Antibody variants against cytochrome b-c1 complex subunit 7

The target was cytochrome b-c1 complex subunit 7: MSSFLQSLLDPKKSWLASLHMKALTTRLRKYGLRYDDLYDPYYDLDIKEALNRLPREIVDARNQRLKRAMDLSMKHEYLPEDLQKMQTPFRSYLQDMLALVKKERAEREALGALPLYQRTIP

The starting antibody Fv, with its heavy (HC) and light (LC) chains each numbered sequentially: VH: QVQLVQSGAEVKKPGASVKVSCKASGYEFQLWAIHWVRQAPGQGLEWMGYINLVLDITKYAQNFQDRVTMTRDTSISTAYMELSRLRSDDTAVYYCARDMLLFKTRGILDYWGQGTTVTVSS VL: DIVMSQSPSSLSASVGDRVTITCKSSQSLYDSLTKINGLAWYQQKPGKSPKLLIYWASSLQSGVPDRFSGSGSGTDFTLTISSLQPEDFATYYCQQYYRTKTFGQGTKLEIK

This is the structural model for those sequences.
Amino acid sequence: MSSFLQSLLDPKKSWLASLHMKALTTRLRKYGLRYDDLYDPYYDLDIKEALNRLPREIVDARNQRLKRAMDLSMKHEYLPEDLQKMQTPFRSYLQDMLALVKKERAEREALGALPLYQRTIP
Amino acid sequence: QVQLVQSGAEVKKPGASVKVSCKASGYEFQLWAIHWVRQAPGQGLEWMGYINLVLDITKYAQNFQDRVTMTRDTSISTAYMELSRLRSDDTAVYYCARDMLLFKTRGILDYWGQGTTVTVSS
Amino acid sequence: DIVMSQSPSSLSASVGDRVTITCKSSQSLYDSLTKINGLAWYQQKPGKSPKLLIYWASSLQSGVPDRFSGSGSGTDFTLTISSLQPEDFATYYCQQYYRTKTFGQGTKLEIK
């Protein structure tokens, strides 16, 4: 569960989290994005591994949403409102796999040094 | 219309810290990332790291990893870069720049702040 | 780390000239899944912040004159100015964003 979702369980932060969630939902709909689309595989090896394990169809759909959003952003446009209403910005596809990848990495680190691939001679 | 406005010039002594601010306007601040890039006098551009403003995730260049902290305050659309244990060779112009954070275009810096000159001298 | 090497480091040319600046990376910047090269070009005029010219190795940023073009794939990339104008006096940087970020050392373009 992301730290943002954990903050929704704190009564003192609940109203600010609700405002933040509404603003984020609006922005994601404008560009046809999902929350999971914002995870960057090029700066986080766990994200890269998770995306490599997901079905190709899911990864292809993610890629198409990102390409559309980039095109819109560079044109200074948004999706038509009819399409904005059809978006499902919090329909997750990445979180379960990411949790599994992080769990597996933590287990390897608890068992000692990193795998032999770092010891390969050039 | 997109603007990144940085805090003013700083003069610091060796061993001190500096915190540079970058206030964004004209776009949906929370959907993007802010990168920090510095340029020593007469030298090229050196990437320092980024903060993903949606996920509150940071990545730092290896040679800044132990001295830099990047944070954000989404309520005022402001990113911060703090560099500690300053040395004379940290004298540079420090830029913030917006990352499109989209598929394959994350890492493209389409709008830059005006720069903040930091001078480190005894 | 991906090392970026620009050539030449400086260059003098006249208005109207065709100018070519090259950039080489120590690794391929081509992602076969997305078919995109993670390479951008920036222009920086003295006293100013950098300005994005080209992304995806060859795509022109909005508001950039069409005399600027980018080409190349994999490890070898080229920025071309087809007919040099007086306002093109600047330093040009290539930048990879395939993995983290690395800038080339810059090419200073001076007008004769």
């Amino acid at each position: 569960m992301s730290s943002f979702l954990q903050s929704l369980l704190d009564p003192k932060k609940s109203w600010l989290a609700s405002l933040h969630m509404k603003a984020l939902t609006t922005r994601l709909r404008k560009y046809g994005l999902r929350y999971d689309d914002l995870y960057d595989p090029y700066y986080d090896l766990d994200i890269k591994e998770a995306l490599n394990r997901l079905p190709r169809e899911i990864v292809d759909a993610r890629n198409q949403r990102l390409k559309r959003a980039m095109d819109l952003s560079m044109k200074h446009e948004y999706l038509p409102e009819d399409l904005q209403k059809m978006q499902t910005p919090f329909r997750s596809y990445l979180q379960d796999m990411l949790a599994l990848v992080k769990k597996e990495r933590a287990e390897r680190e608890a068992l000692g040094a990193l795998p032999l691939y770092q010891r390969t001679i050039p | 219309q997109v603007q990144l406005v940085q805090s003013g010039a700083e003069v610091k002594k060796p061993g001190a810290s500096v915190k540079v601010s970058c206030k964004a306007s004209g776009y949906e601040f929370q959907l993007w990332a802010i990168h920090w890039v510095r340029q020593a006098p007469g030298q090229g551009l050196e990437w320092m790291g980024y903060i993903n403003l949606v996920l509150d995730i940071t990545k730092y260049a290896q040679n800044f990893q132990d001295r830099v902290t990047m944070t954000r305050d989404t309520s005022i659309s402001t990113a911060y870069m703090e560099l500690s244990r300053l040395r004379s060779d940290d004298t540079a112009v420090y830029y913030c720049a917006r990352d499109m954070l989209l598929f394959k275009t994350r890492g493209i810096l389409d709008y830059w702040g005006q720069g903040t000159t930091v001078t480190v001298s005894s | 780390d991906i090392v970026m090497s620009q050539s030449p480091s400086s260059l003098s040319a006249s208005v109207g000239d065709r100018v070519t600046i090259t950039c080489k990376s120590s690794q391929s910047l081509y992602d076969s899944l997305t078919k995109i090269n993670g390479l951008a070009w920036y222009q920086q005029k003295p006293g100013k912040s950098p300005k994005l010219l080209i992304y995806w190795a060859s795509s022109l940023q909005s508001g950039v004159p069409d005399r600027f073009s980018g080409s190349g794939s994999g490890t070898d990339f080229t920025l071309t100015i087809s007919s040099l104008q007086p306002e093109d006096f600047a330093t040009y940087y290539c930048q990879q964003y395939y993995r983290t970020k690395t800038f080339g050392q810059g090419t200073k373009l001076e007008i004769k």

All structures and outcomes here were predicted by a model rather than measured, and real binding may differ.

Basically, HC L31I, N52F and L101K together pushed predicted binding downward, so the start remained the reference, the best design so far. Neither design could be placed reliably on the target, leaving no contacts to explain the drop.

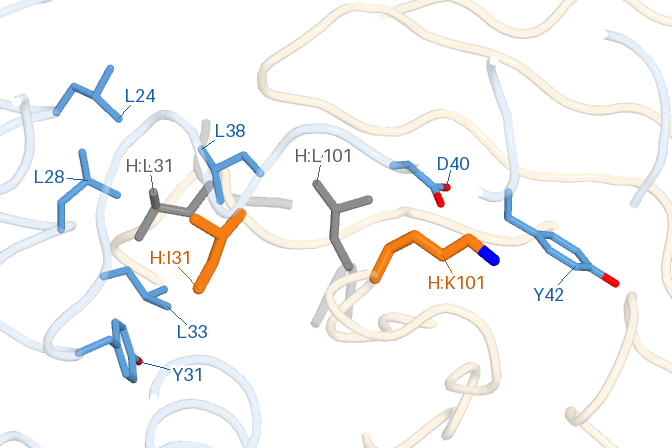
HC L31I and L101K near target L24, L28 and L38, with old side chains gray, new ones orange and target residues blue. Here and below, any dashes link polar atoms that lie close in one sampled model; the description keeps to bonds found in a majority of the models.

The variant LC D31S, modelled against the target, showed essentially no change from the reference and was set aside. It removed a negative charge from CDR-L1, but the binding geometry stayed uncertain.

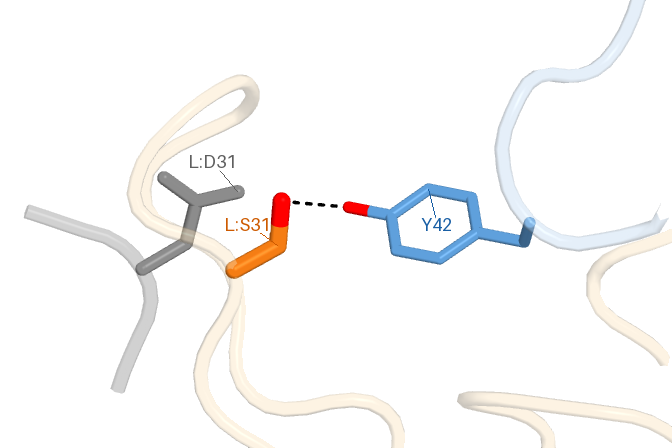
LC D31S with target Y42.

Relative to the reference, HC W32Y, HC Y50F and LC T100L strengthened the predicted association and were carried forward. The complex now had a well-defined arrangement: HC Y32 hydrogen-bonded to target R27, while HC F50 and LC L100 both lay against target Y43. Those two positions had each shed a hydroxyl, which plausibly suited packing around an aromatic ring, though no single mutation could be credited.

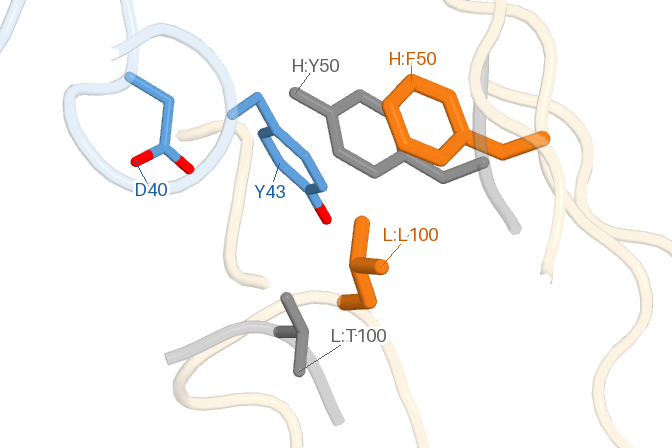
HC Y50F and LC T100L with target D40 and Y43.

Once HC Q30E, HC T105N and LC Y98R were made, the modelled interaction was probably undermined, and the reference stood. HC 30 traded contact with target H20 for a salt bridge to target R27, and HC 105, previously without a steady partner, gained a backbone hydrogen bond to target Y43. However, LC Y98 had both packed against and hydrogen-bonded to target Y42, which arginine only grazed. That loss may have outweighed the new polar contacts.

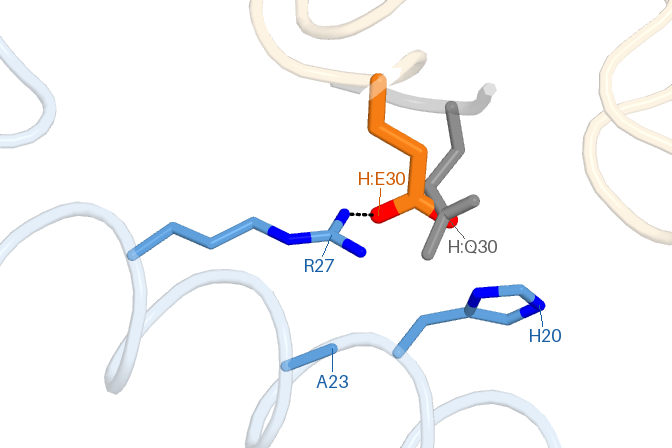
HC Q30E with target H20, A23 and R27.

HC L55M pushed predicted binding upward and gave the new reference. In CDR-H2, methionine nestled against target Y35, L38 and Y39, just as leucine had. Its longer, more flexible chain may have fitted this hydrophobic patch better, but the unchanged partners did not explain the gain.

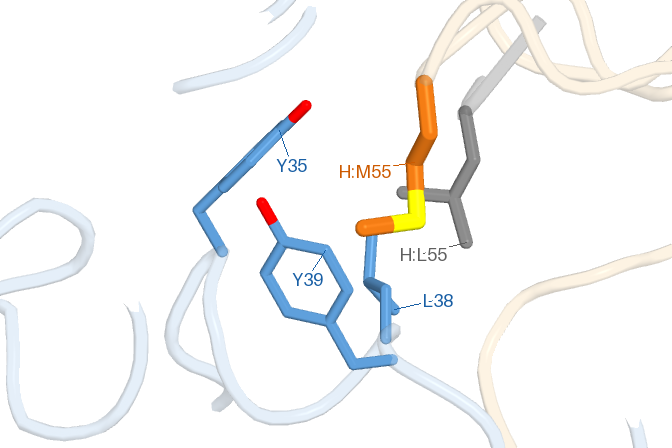
HC L55M with target Y35, L38 and Y39.

The variant combining HC Y32H, HC M55L and LC T34F was a predicted improvement on the reference and replaced it. In CDR-L1, threonine had reached only target M70, whereas phenylalanine spread over L66, K67 and M70 on that helix. HC H32 only brushed target R27, losing tyrosine's hydrogen bond, and HC L55 kept methionine's partners. Elsewhere, HC V54 picked up target Y35 and LC I36 lost target M70. The broad aromatic contact was a plausible source of the gain, since leucine had earlier trailed methionine, but LC T34F was never tested alone.

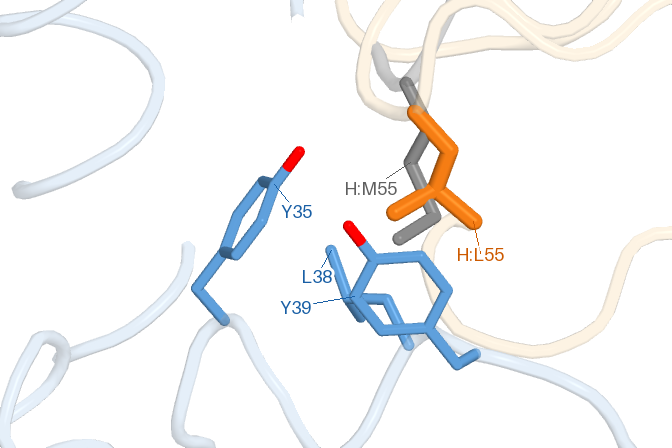
HC M55L with target Y35, L38 and Y39.

Relative to the reference, HC L55P weakened the computed association and was dropped. Proline kept target L38 and Y39 but no longer reached Y35. HC R106 gained contact with target Y43, while HC T105 lost its backbone hydrogen bond to that residue and HC D56 parted from target S3. Proline's short, rigid ring seemed less able than leucine or methionine to span the patch.

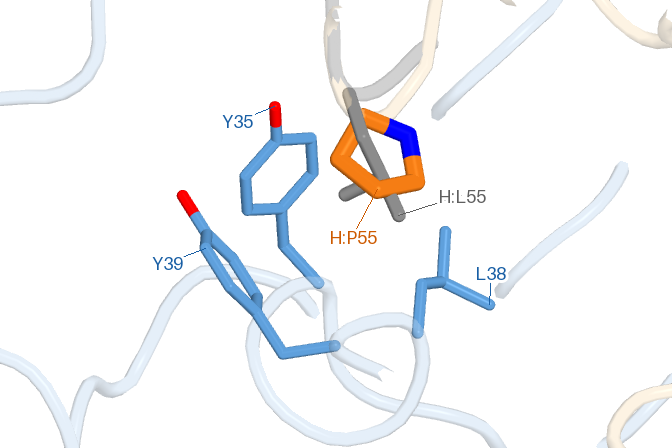
HC L55P with target Y35, L38 and Y39.

Once HC F103W was made, the predicted interaction was undermined, so phenylalanine stayed. This CDR-H3 residue had sat among target L33, L66, A69 and M70, all nonpolar. Tryptophan kept target L66 but otherwise met the more polar N63 and K67, suggesting that it was too bulky for the original niche.

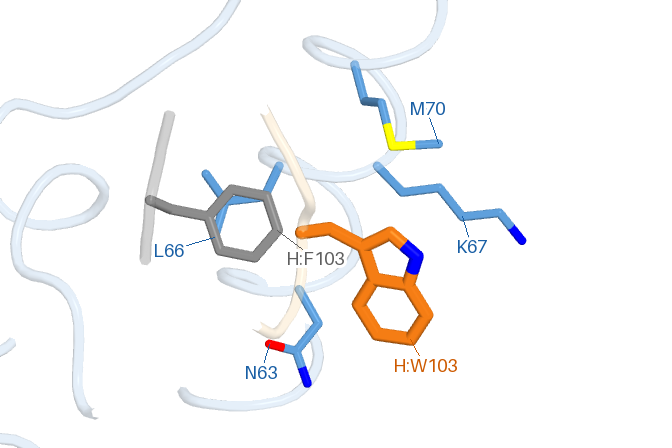
HC F103W with target N63, L66, K67 and M70, the old binder overlaid on the new pose.

Basically, HC K104P moved predicted binding upward, and it joined the reference. Lysine had no stable partner, and proline only skimmed target D40 and M70, so direct contacts explained little. Proline may instead have stiffened CDR-H3 in a useful shape next to HC F103.

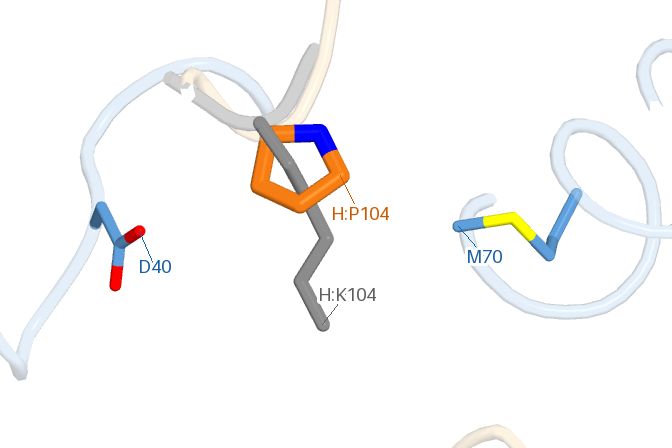
HC K104P with target D40 and M70.

The variant with HC Q30T, H32Y and F50Y was a predicted regression from the reference and was discarded. HC T30 kept contact with target H20 and added a hydrogen bond to it, HC Y50 remained against target Y43, and LC Y98 gained target Y42. In the current reference, however, HC H32 hydrogen-bonded to target R27; tyrosine merely rested against that arginine, and the salt bridge to it from HC E28 disappeared. Poorer polar pairing may have mattered, although tyrosine had made the hydrogen bond in an earlier background.

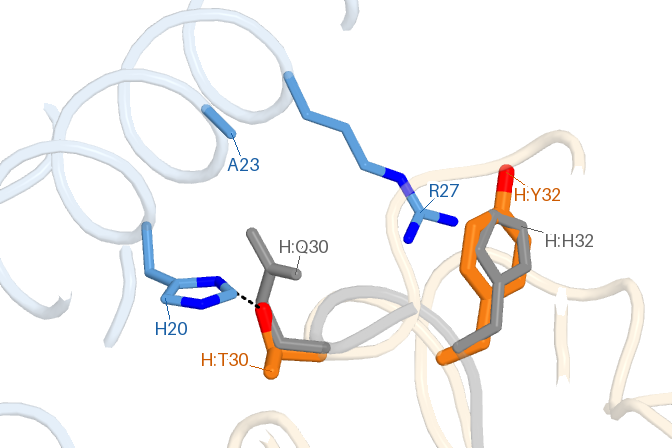
HC Q30T and H32Y with target H20, A23 and R27.

Relative to the reference, HC H32W, LC L33S and LC L100Y greatly weakened the predicted association and were not kept. HC 32 lost its hydrogen bond to target R27, LC 33 its packing against target N63 and K67, and LC 100 its hold on target Y43. The replacements made only glancing contact with target S73, N63 and Y42, respectively. The binder shifted, pulling HC Q30 off target H20 and HC V54 off target Y35. New HC contacts with target D40, Y43 and S73 apparently could not compensate.

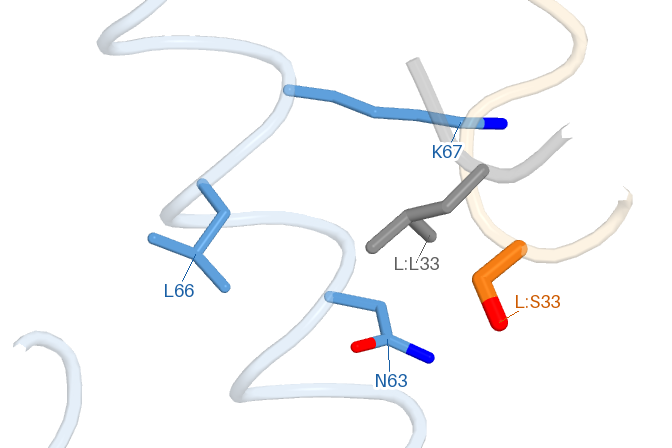
LC L33S with target N63, L66 and K67.

Once LC L33D was made on its own, the modelled interaction was severely undermined, and leucine was retained. Leucine had lain against target N63 and K67, while aspartate scarcely reached N63 and formed no salt bridge with the lysine. Other loops also changed: HC F103 exchanged target A69 for L38, LC Y55 gained target M74, HC L102 lost target R27 and LC R99 lost target Y42. Consistent with the serine variant, this site seemed to favor nonpolar bulk, perhaps against the hydrocarbon stem of target K67.

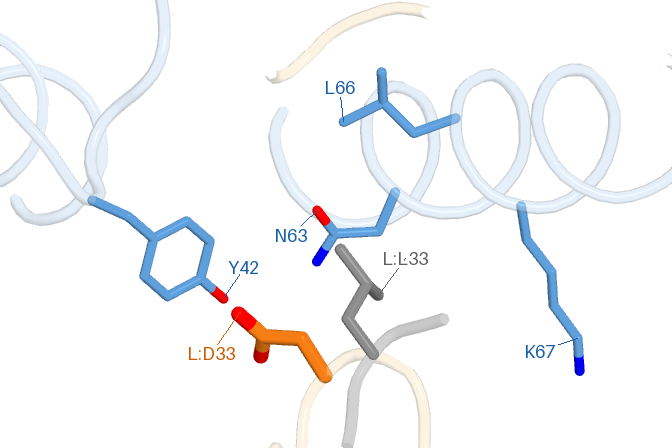
LC L33D with target Y42, N63, L66 and K67.

LC D31N pushed predicted binding essentially nowhere, leaving the reference in place. Aspartate had only grazed target Y42, asparagine found no lasting partner, and LC R99 slipped off that tyrosine. Together with LC D31S, this suggested that the charge here mattered little.

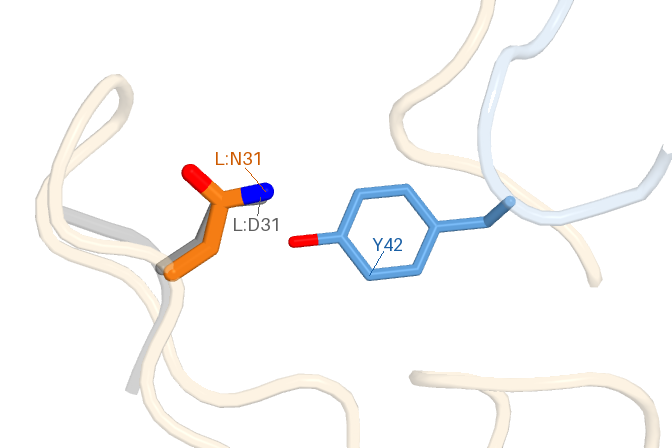
LC D31N with target Y42.

The variant carrying HC F50Y, LC F34G and LC K101P was a large predicted regression and was set aside. HC Y50 stayed against target Y43 and added a hydrogen bond to target D40. But glycine abandoned target L66 and M70, and proline replaced lysine's hydrogen bond to target Y43 with simple packing. The binder moved, with CDR-H1 leaving target H20, A23 and L24 for Y31 and Y78. Removing the CDR-L1 aromatic ring was a plausible contributor, though its share could not be separated.

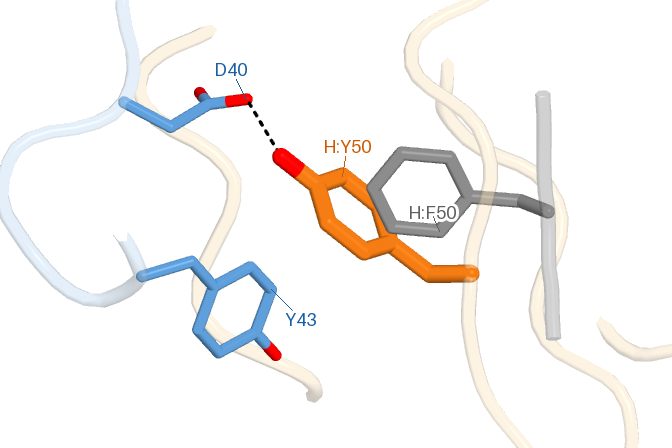
HC F50Y with target D40 and Y43.

Relative to the reference, HC L101Y, HC L102V and LC F34Y sharply weakened the computed association and were rejected. HC 101 went from brushing target S73 to leaning on M70, and HC 102 kept target R27 but swapped L38 for Y31. LC Y34 retained phenylalanine's partners, target L66 and M70. Crowding around that methionine, a buried hydroxyl or valine's shorter reach could have hurt, but the contacts did not clearly explain so large a fall.

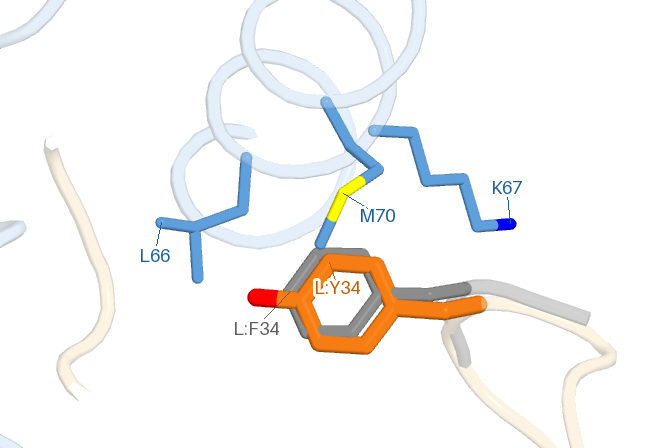
LC F34Y with target L66, K67 and M70.

The best design overall, predicted to bind far better than the start, carried HC W32H, Y50F and K104P with LC T34F and T100L: VH: QVQLVQSGAEVKKPGASVKVSCKASGYEFQLHAIHWVRQAPGQGLEWMGFINLVLDITKYAQNFQDRVTMTRDTSISTAYMELSRLRSDDTAVYYCARDMLLFPTRGILDYWGQGTTVTVSS VL: DIVMSQSPSSLSASVGDRVTITCKSSQSLYDSLFKINGLAWYQQKPGKSPKLLIYWASSLQSGVPDRFSGSGSGTDFTLTISSLQPEDFATYYCQQYYRLKTFGQGTKLEIK

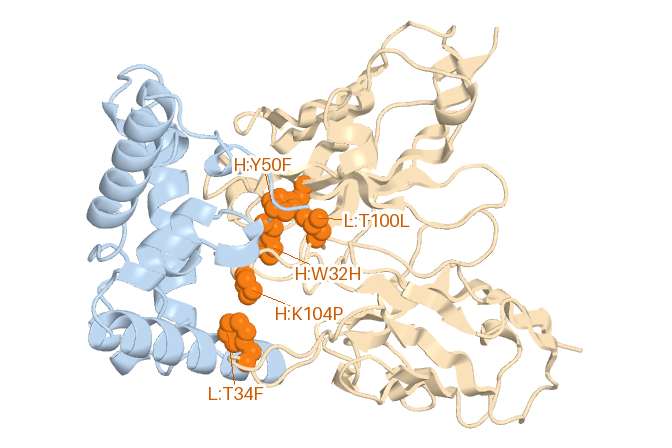
The whole final complex, with the target pale blue, the binder pale orange and side chains differing from the start as orange spheres.

In this confidently modelled interface, the predictions favored well-sized hydrophobic side chains against the target's helices. HC F103 and LC L33, F34, I36 and W56 covered the helix from target N63 to M74. HC L31, V54 and L102 lay along target L24, R27, Y35 and L38, while HC 55 suited leucine or, in the direct comparison, methionine even more. Target Y43 was flanked by HC F50 and LC L100, and proline was favored at HC 104.

Polar partners completed the favored pattern: HC E28 and H32 for target R27, HC R106 for target D40, and LC K101 for target Y43. Single mutations argued against aspartate at LC 33, proline at HC 55 and tryptophan at HC 103. Combined ones cautioned, less specifically, against stripping the ring from LC 34 or trading established packing for extra hydrogen bonds.